# Designing a minibinder for ribonuclease P protein component 2

The target is ribonuclease P protein component 2 from Candidatus Bathyarchaeota archaeon.

Target sequence: MPVRGTGRRYLAISLDGGDAYSEQEVSDALYQAVRELFGYFGVSGLQPRLIEYDEETRKGIVRCSRSHTREMRAALALITEISNNDAAVRVTGASGTIKSLKANAASK

Starting binder: NEYPEEFRQYLEALMSILDEPEDKKTAQEEEIEELMKKPPETKEGLIMGYKILRAAANIIGEPAMAKRISKKIKALQ

All structures and effects on binding here are computed predictions, not measurements.

## Round 1: L11H+M48L+K51Q

Problem: Does L11H+M48L+K51Q make the binder–target association less stable than in the starting design, our first reference?

Solution: Yes, the predicted association is far less stable. In the reference, L11 in helix 1 rests against target L37. In helix 3, M48 lies against target E36, while K51 grazes target E36 and L78. The variant cannot be placed reliably, so its contacts are unknown. A polar histidine may suit the greasy L37 poorly, but any of the substitutions could be responsible. The reference stays.

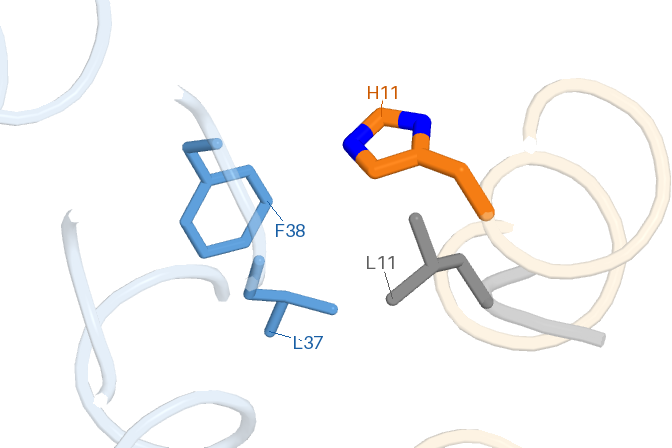
L11H is shown near target L37 and F38, with the old side chain gray, the new one orange and target residues blue. Throughout, dashed lines are the polar contacts of just the one model drawn; some don't hold up in repeat predictions, and the text doesn't count them.

## Round 2: M15E+K51Y

Problem: If M15E+K51Y were the only difference from the reference, would binding remain the same?

Solution: No, predicted binding decreases. M15 in helix 1 lies against target R70 and E71; glutamate keeps the R70 contact and forms salt bridges with target R70 and R73. Y51 only brushes target L78. The binder also shifts, bringing its Y3 and P4 against target F41 and letting Y3 hydrogen-bond to target E71. However, L11 leaves target L37, M48 leaves target E36, and D19 loses its salt bridge to target R70. The gains apparently do not repay these losses, and neither substitution is kept.

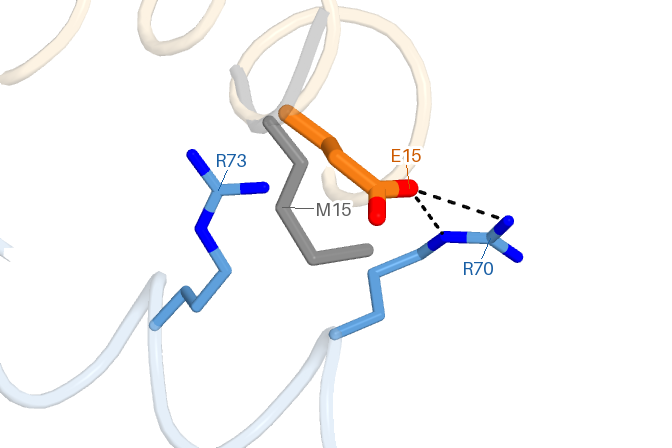
M15E is shown with target R70 and R73, the old binder laid onto the new pose.

## Round 3: F7Y

Problem: True or false: the F7Y variant binds the target less tightly than the reference does.

Solution: False; it is predicted to bind more tightly. F7, in the loop before helix 1, makes only glancing contact with target L37. Tyrosine keeps the ring and adds a hydroxyl, which hydrogen-bonds to the backbone of L37. That bond probably explains the gain, and this variant becomes the reference.

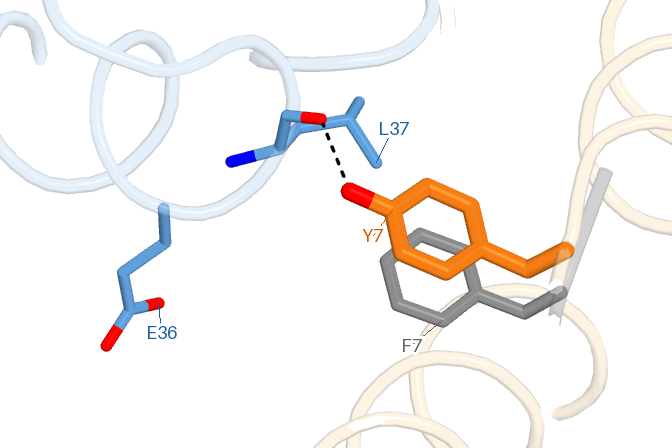
F7Y is shown with target E36 and L37.

## Round 4: N1Q

Problem: Compared with the reference, does the N1Q version have improved binding?

Solution: No, predicted binding is on a par. In the current reference, the terminal N1 has no lasting hold on the target. The longer glutamine hydrogen-bonds to target H68 and lies against target H68 and E71. A polar contact at a mobile chain end may be worth little, since water competes for it. N1 stays.

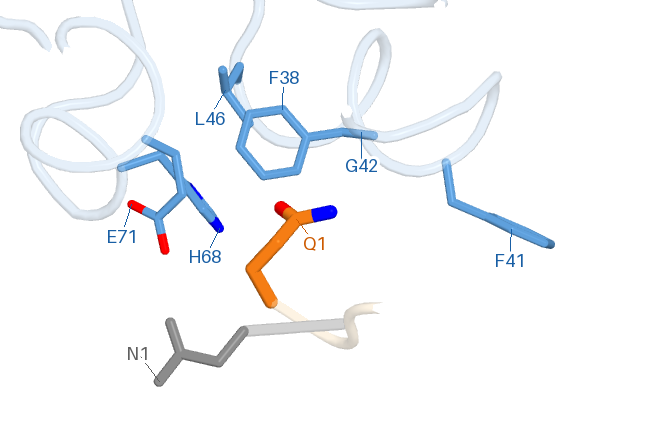
N1Q is shown with nearby target residues, including H68 and E71.

## Round 5: E2F+I52L

Problem: Suppose someone swaps in E2F+I52L. Is that an upgrade for binding?

Solution: Yes, a predicted upgrade. E2 in the opening loop makes no consistent contact, whereas phenylalanine settles against target F38, G42, L46 and H68, a largely nonpolar patch suited to a flat ring. In helix 3, L52 touches target L37 and L78, just as isoleucine does. Target L78 also gains contact with binder M48 and loses it with binder A55. The new ring is the likelier source of the gain, though it is not tested alone. Both substitutions enter the reference.

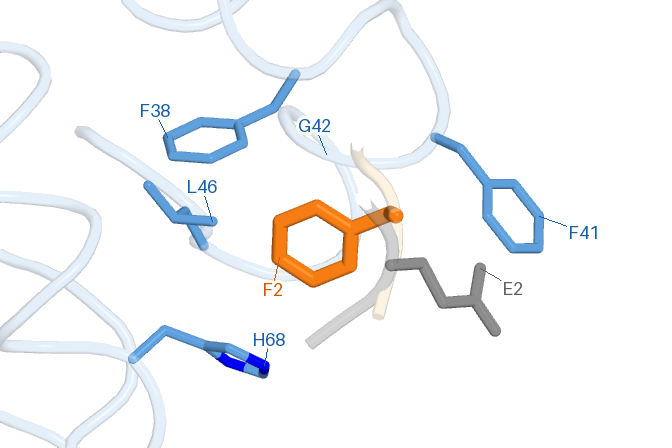
E2F is shown with target F38, F41, G42, L46 and H68.

## Round 6: Y7R+L14F+D19E

Problem: Does Y7R+L14F+D19E make the association less stable?

Solution: Yes, much less stable in the prediction. R7 gives up tyrosine's hydrogen bond and packing with target L37, merely skimming target E36. In helix 1, F14 meets target A74 and A77 as leucine does, and E19 keeps the salt bridge to target R70 but not the packing. Binder L18, M48 and A55 lose contact with target A74, L78 and A77, respectively. Losing the tyrosine may hurt, and the bulkier F14 may prop the surfaces apart. The reference is unchanged.

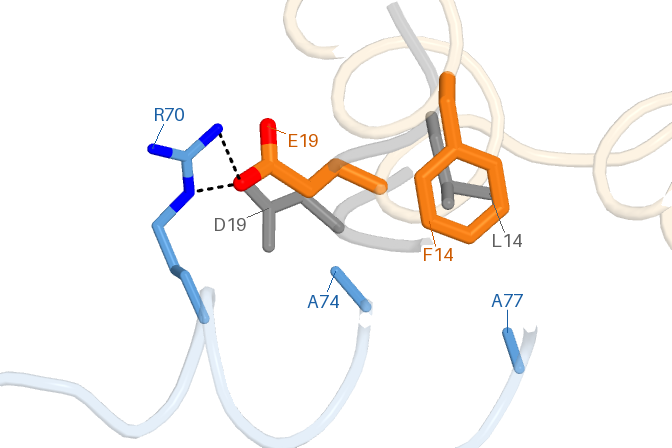
L14F and D19E are shown with target R70, A74 and A77.

## Round 7: Y3F+L11V+L18R

Problem: If Y3F+L11V+L18R were the only difference, would binding remain the same?

Solution: No, predicted binding falls sharply. In the reference, Y3 in the loop and L11 both lean on target F38, and L18 in helix 1 covers target R73 and A74. The variant yields no trustworthy placement. Arginine beside target R73 could be repelled, and valine shortens the reach toward F38, but these remain inferences. None of the substitutions is kept.

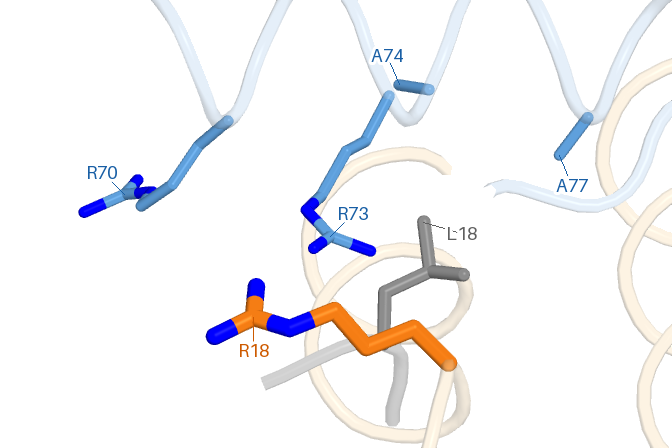
L18R is shown with target R70, R73, A74 and A77.

## Round 8: L46A

Problem: True or false: the L46A variant binds less tightly than the reference.

Solution: False; predicted binding is roughly equal. Binder position 46, in helix 3, does not engage the target as either leucine or alanine, so trimming it presumably costs the interface nothing. The reference keeps leucine.

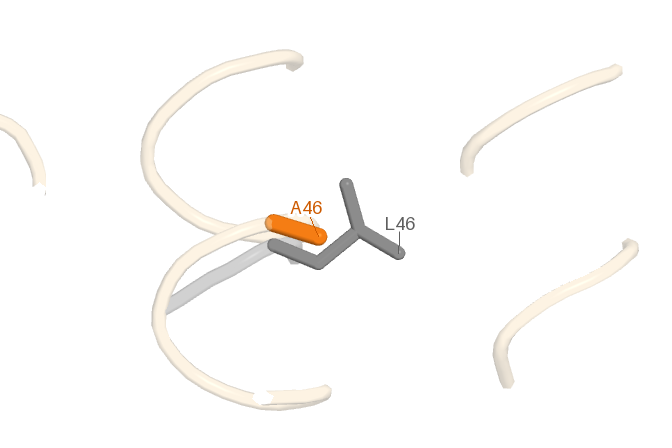
L46A is shown, with no target residue close enough to draw.

## Round 9: F2W+K51E+N58R

Problem: Does the F2W+K51E+N58R version bind better than the reference?

Solution: No, predicted binding declines. W2 trades phenylalanine's patch for target F41 alone, perhaps because the larger ring fits poorly. K51 has a salt bridge with target E36 in this reference; E51 replaces it with a like charge and only grazes target L78. In helix 3, R58 just reaches target T80, where asparagine makes no contact. Binder L18 gains a backbone hydrogen bond to target R73, but M48 leaves target E36. The changes at positions 2 and 51 are both plausible causes, and the reference stands.

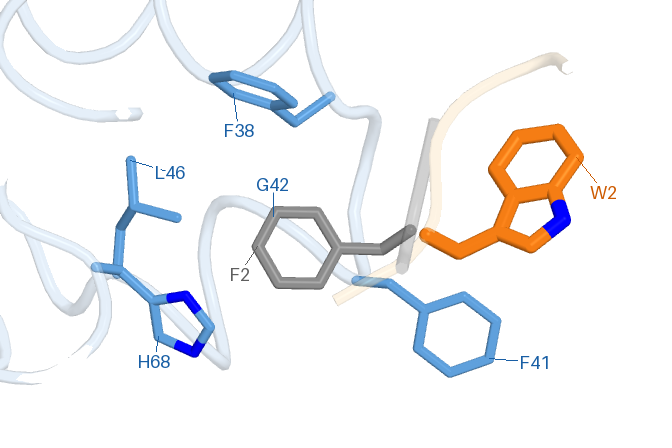
F2W is shown with target F38, F41, G42, L46 and H68.

## Round 10: P4S+K24D+I59A

Problem: Suppose someone swaps in P4S+K24D+I59A. Is that an upgrade?

Solution: Yes, the prediction makes it an upgrade. Binder loop positions 4 and 24 have no persistent target contact before or after. In helix 3, alanine removes the faint touch of I59 on target A77. These contacts do not explain the gain, and no single substitution can take the credit. All three join the reference.

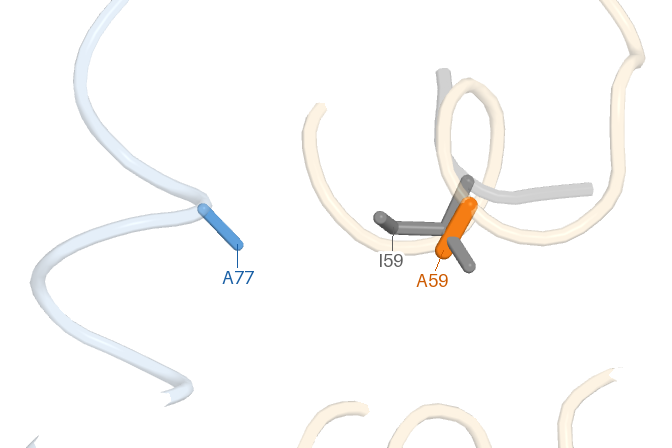
I59A is shown with target A77.

## Round 11: K51F

Problem: Does K51F make the association less stable?

Solution: Yes, the modelled association weakens. Phenylalanine cannot keep lysine's salt bridge to target E36 and hardly reaches target L78. Binder D19 gains packing against target R70, but M48 comes away from E36, as it does in the variants carrying Y51 or E51. This lone substitution suggests that a flexible, positive side chain helps hold helix 3 against E36. K51 stays.

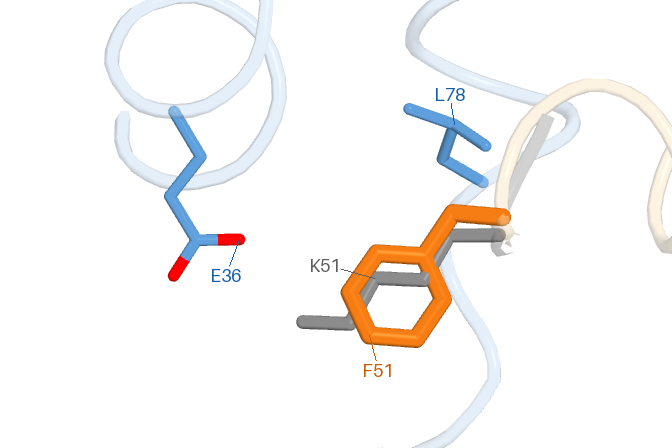
K51F is shown with target E36 and L78.

## Round 12: N1Q+K43R

Problem: If N1Q+K43R were the only difference, would binding remain the same?

Solution: Yes, it is expected to stay about the same. Neither binder position holds the target, before or after. The contact of Q1 with target H68 in round 4 does not recur, suggesting that it is fragile, and K43R in helix 3 simply exchanges positive side chains. The reference remains.

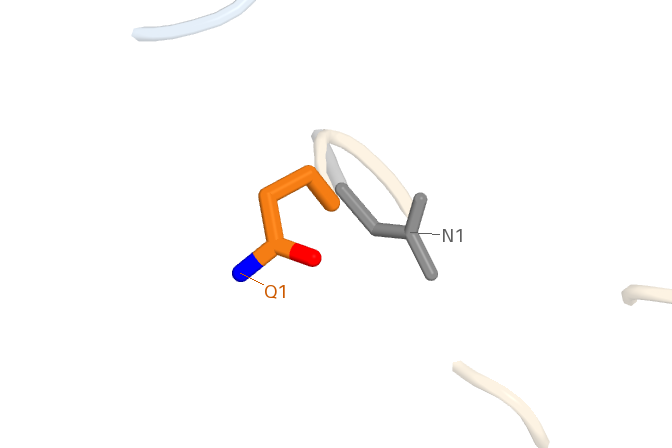
N1Q is shown, with no target residue near enough to draw.

## Round 13: A13L

Problem: True or false: the A13L variant binds less tightly than the reference.

Solution: False; computed binding is about equal. Although binder position 13 neighbours the interface residue L14 in helix 1, neither alanine nor leucine engages the target. The extra bulk probably points elsewhere, and A13 is retained.

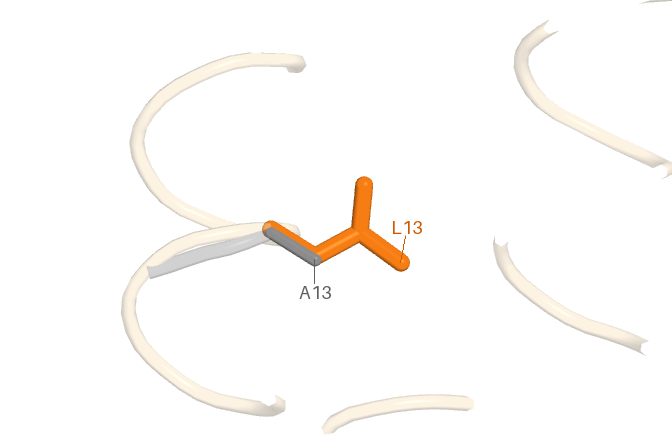
A13L is shown, with no target residue within drawing range.

## Round 14: L18M+M48Q

Problem: Does the L18M+M48Q version improve on the reference's binding?

Solution: No, predicted binding declines steeply. L18 now sits against target R73 and A77; methionine keeps R73 but exchanges A77 for A74. Q48 still lies against target E36 and adds a hydrogen bond to its backbone, but loses methionine's contact with target L37. That bond may be a poor trade for nonpolar packing, although M18 could equally be at fault. Both are dropped.

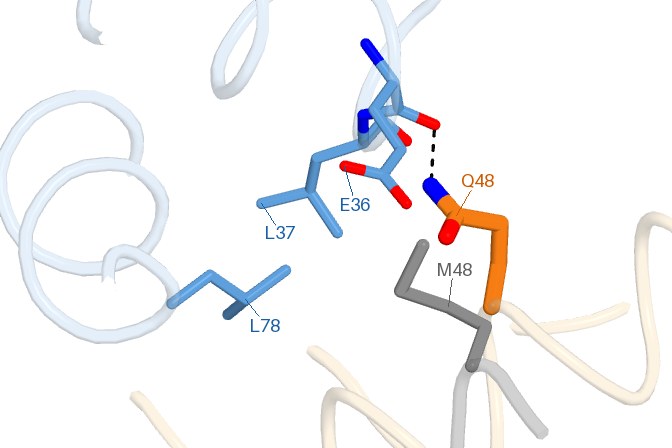
M48Q is shown with target E36, L37 and L78.

## Round 15: L18P+R54K

Problem: Suppose someone swaps in L18P+R54K. Is that an upgrade?

Solution: No, a large predicted downgrade. The variant has no dependable position on the target. Proline removes the leucine that meets target R73 and A77 and, lacking a backbone NH, may distort helix 1. R54 in helix 3 only skims target T80, so its conservative replacement seems the lesser suspect. The reference holds.

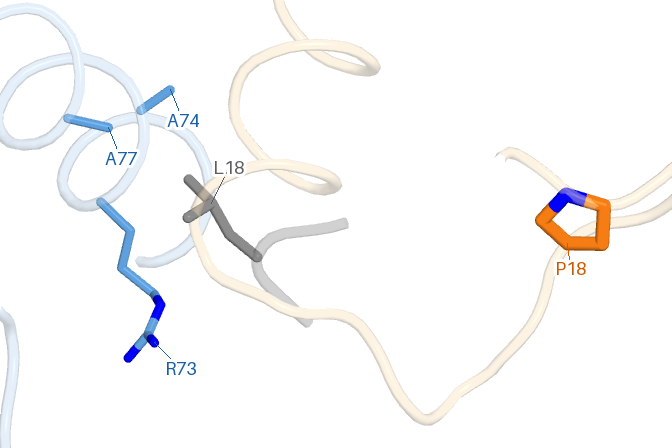
L18P is shown with target R73, A74 and A77, the variant laid onto the earlier design's pose.

## Round 16: Y3W+M15L+L18Y

Problem: Does Y3W+M15L+L18Y make the association less stable?

Solution: Yes, it is predicted to be far less stable. W3 keeps target F38 and adds packing and a hydrogen bond with target E71. L15 keeps target R70 but loses E71, and Y18 keeps target R73 while moving from A77 to A74. Binder D19 gains packing with R70, and A55 leaves A77. Every variant replacing L18 fares much worse, suggesting that leucine's shape matters, though each carries other substitutions. The reference stays.

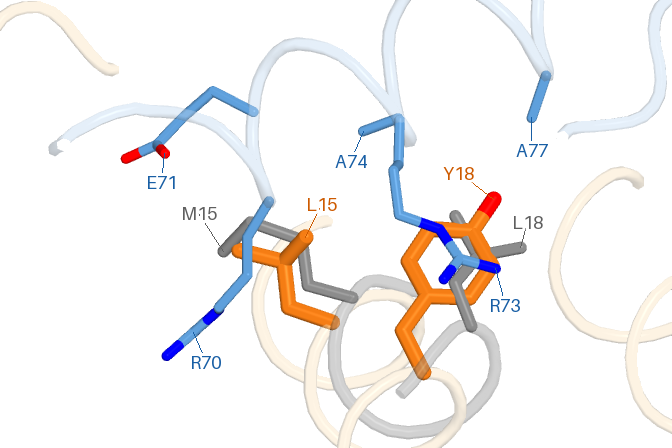
L18Y and M15L are shown with target R70, E71, R73, A74 and A77.

## Round 17: Y7F+A55R

Problem: If Y7F+A55R were the only difference, would binding remain the same?

Solution: No, predicted binding drops greatly. F7 touches target L37 and F38 but lacks the hydrogen bond gained in round 3. In helix 3, A55 fits against target A77; arginine instead hydrogen-bonds to that backbone and lies along target L78. Binder Y3 gains contacts with target E71, and L11 with target A74, but L14, M15 and L18 lose target A74, E71 and R73, respectively. Arginine's bulk may unseat helix 1, compounding the loss of the hydroxyl. Neither substitution is kept.

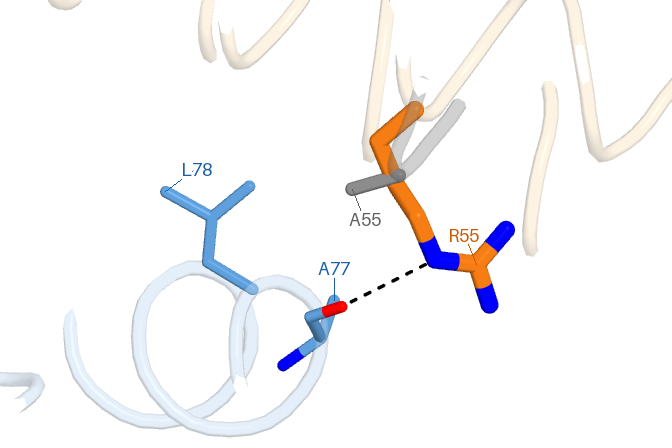
A55R is shown with target A77 and L78.

## What this target wants

The best design is the reference from round 10, carrying E2F+P4S+F7Y+K24D+I52L+I59A. It is predicted to bind far better than the start, with a confidently modelled interface.

Final binder: NFYSEEYRQYLEALMSILDEPEDDKTAQEEEIEELMKKPPETKEGLIMGYKLLRAAANAIGEPAMAKRISKKIKALQ

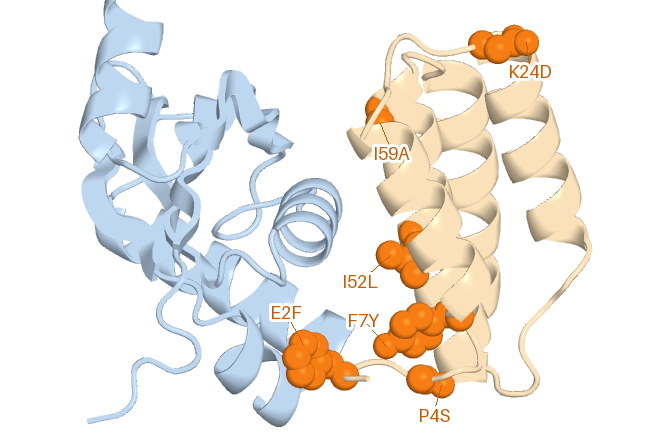
The final complex shows the target in pale blue, the binder in pale orange and the side chains that differ from the start as orange spheres.

In the binder's opening loop, the predictions favor aromatic rings: F2 across target F38, F41, G42, G45, L46 and H68, Y3 against target F38, and Y7 with its hydroxyl bonded to the backbone of target L37.

In helix 1, they favor medium-sized nonpolar side chains: L11 against target F38, L14 against target A74, M15 along target R70 and E71, and L18 against target R73 and A77. The acidic D19 pairs with target R70.

In helix 3, they favor nonpolar M48 against target E36 and L37, nonpolar L52 against target L37 and L78, positive K51 paired with target E36, and small A55 against target A77. The only preferences isolated by single substitutions are tyrosine at 7 and lysine at 51, each over phenylalanine.

The substitutions tried at binder positions 1, 13, 43 and 46 make little predicted difference. The predictions argue against removing the Y7 hydroxyl or the K51 charge and, less directly, against replacing L18, enlarging F2, L14 or A55, or trading nonpolar packing for new polar contacts.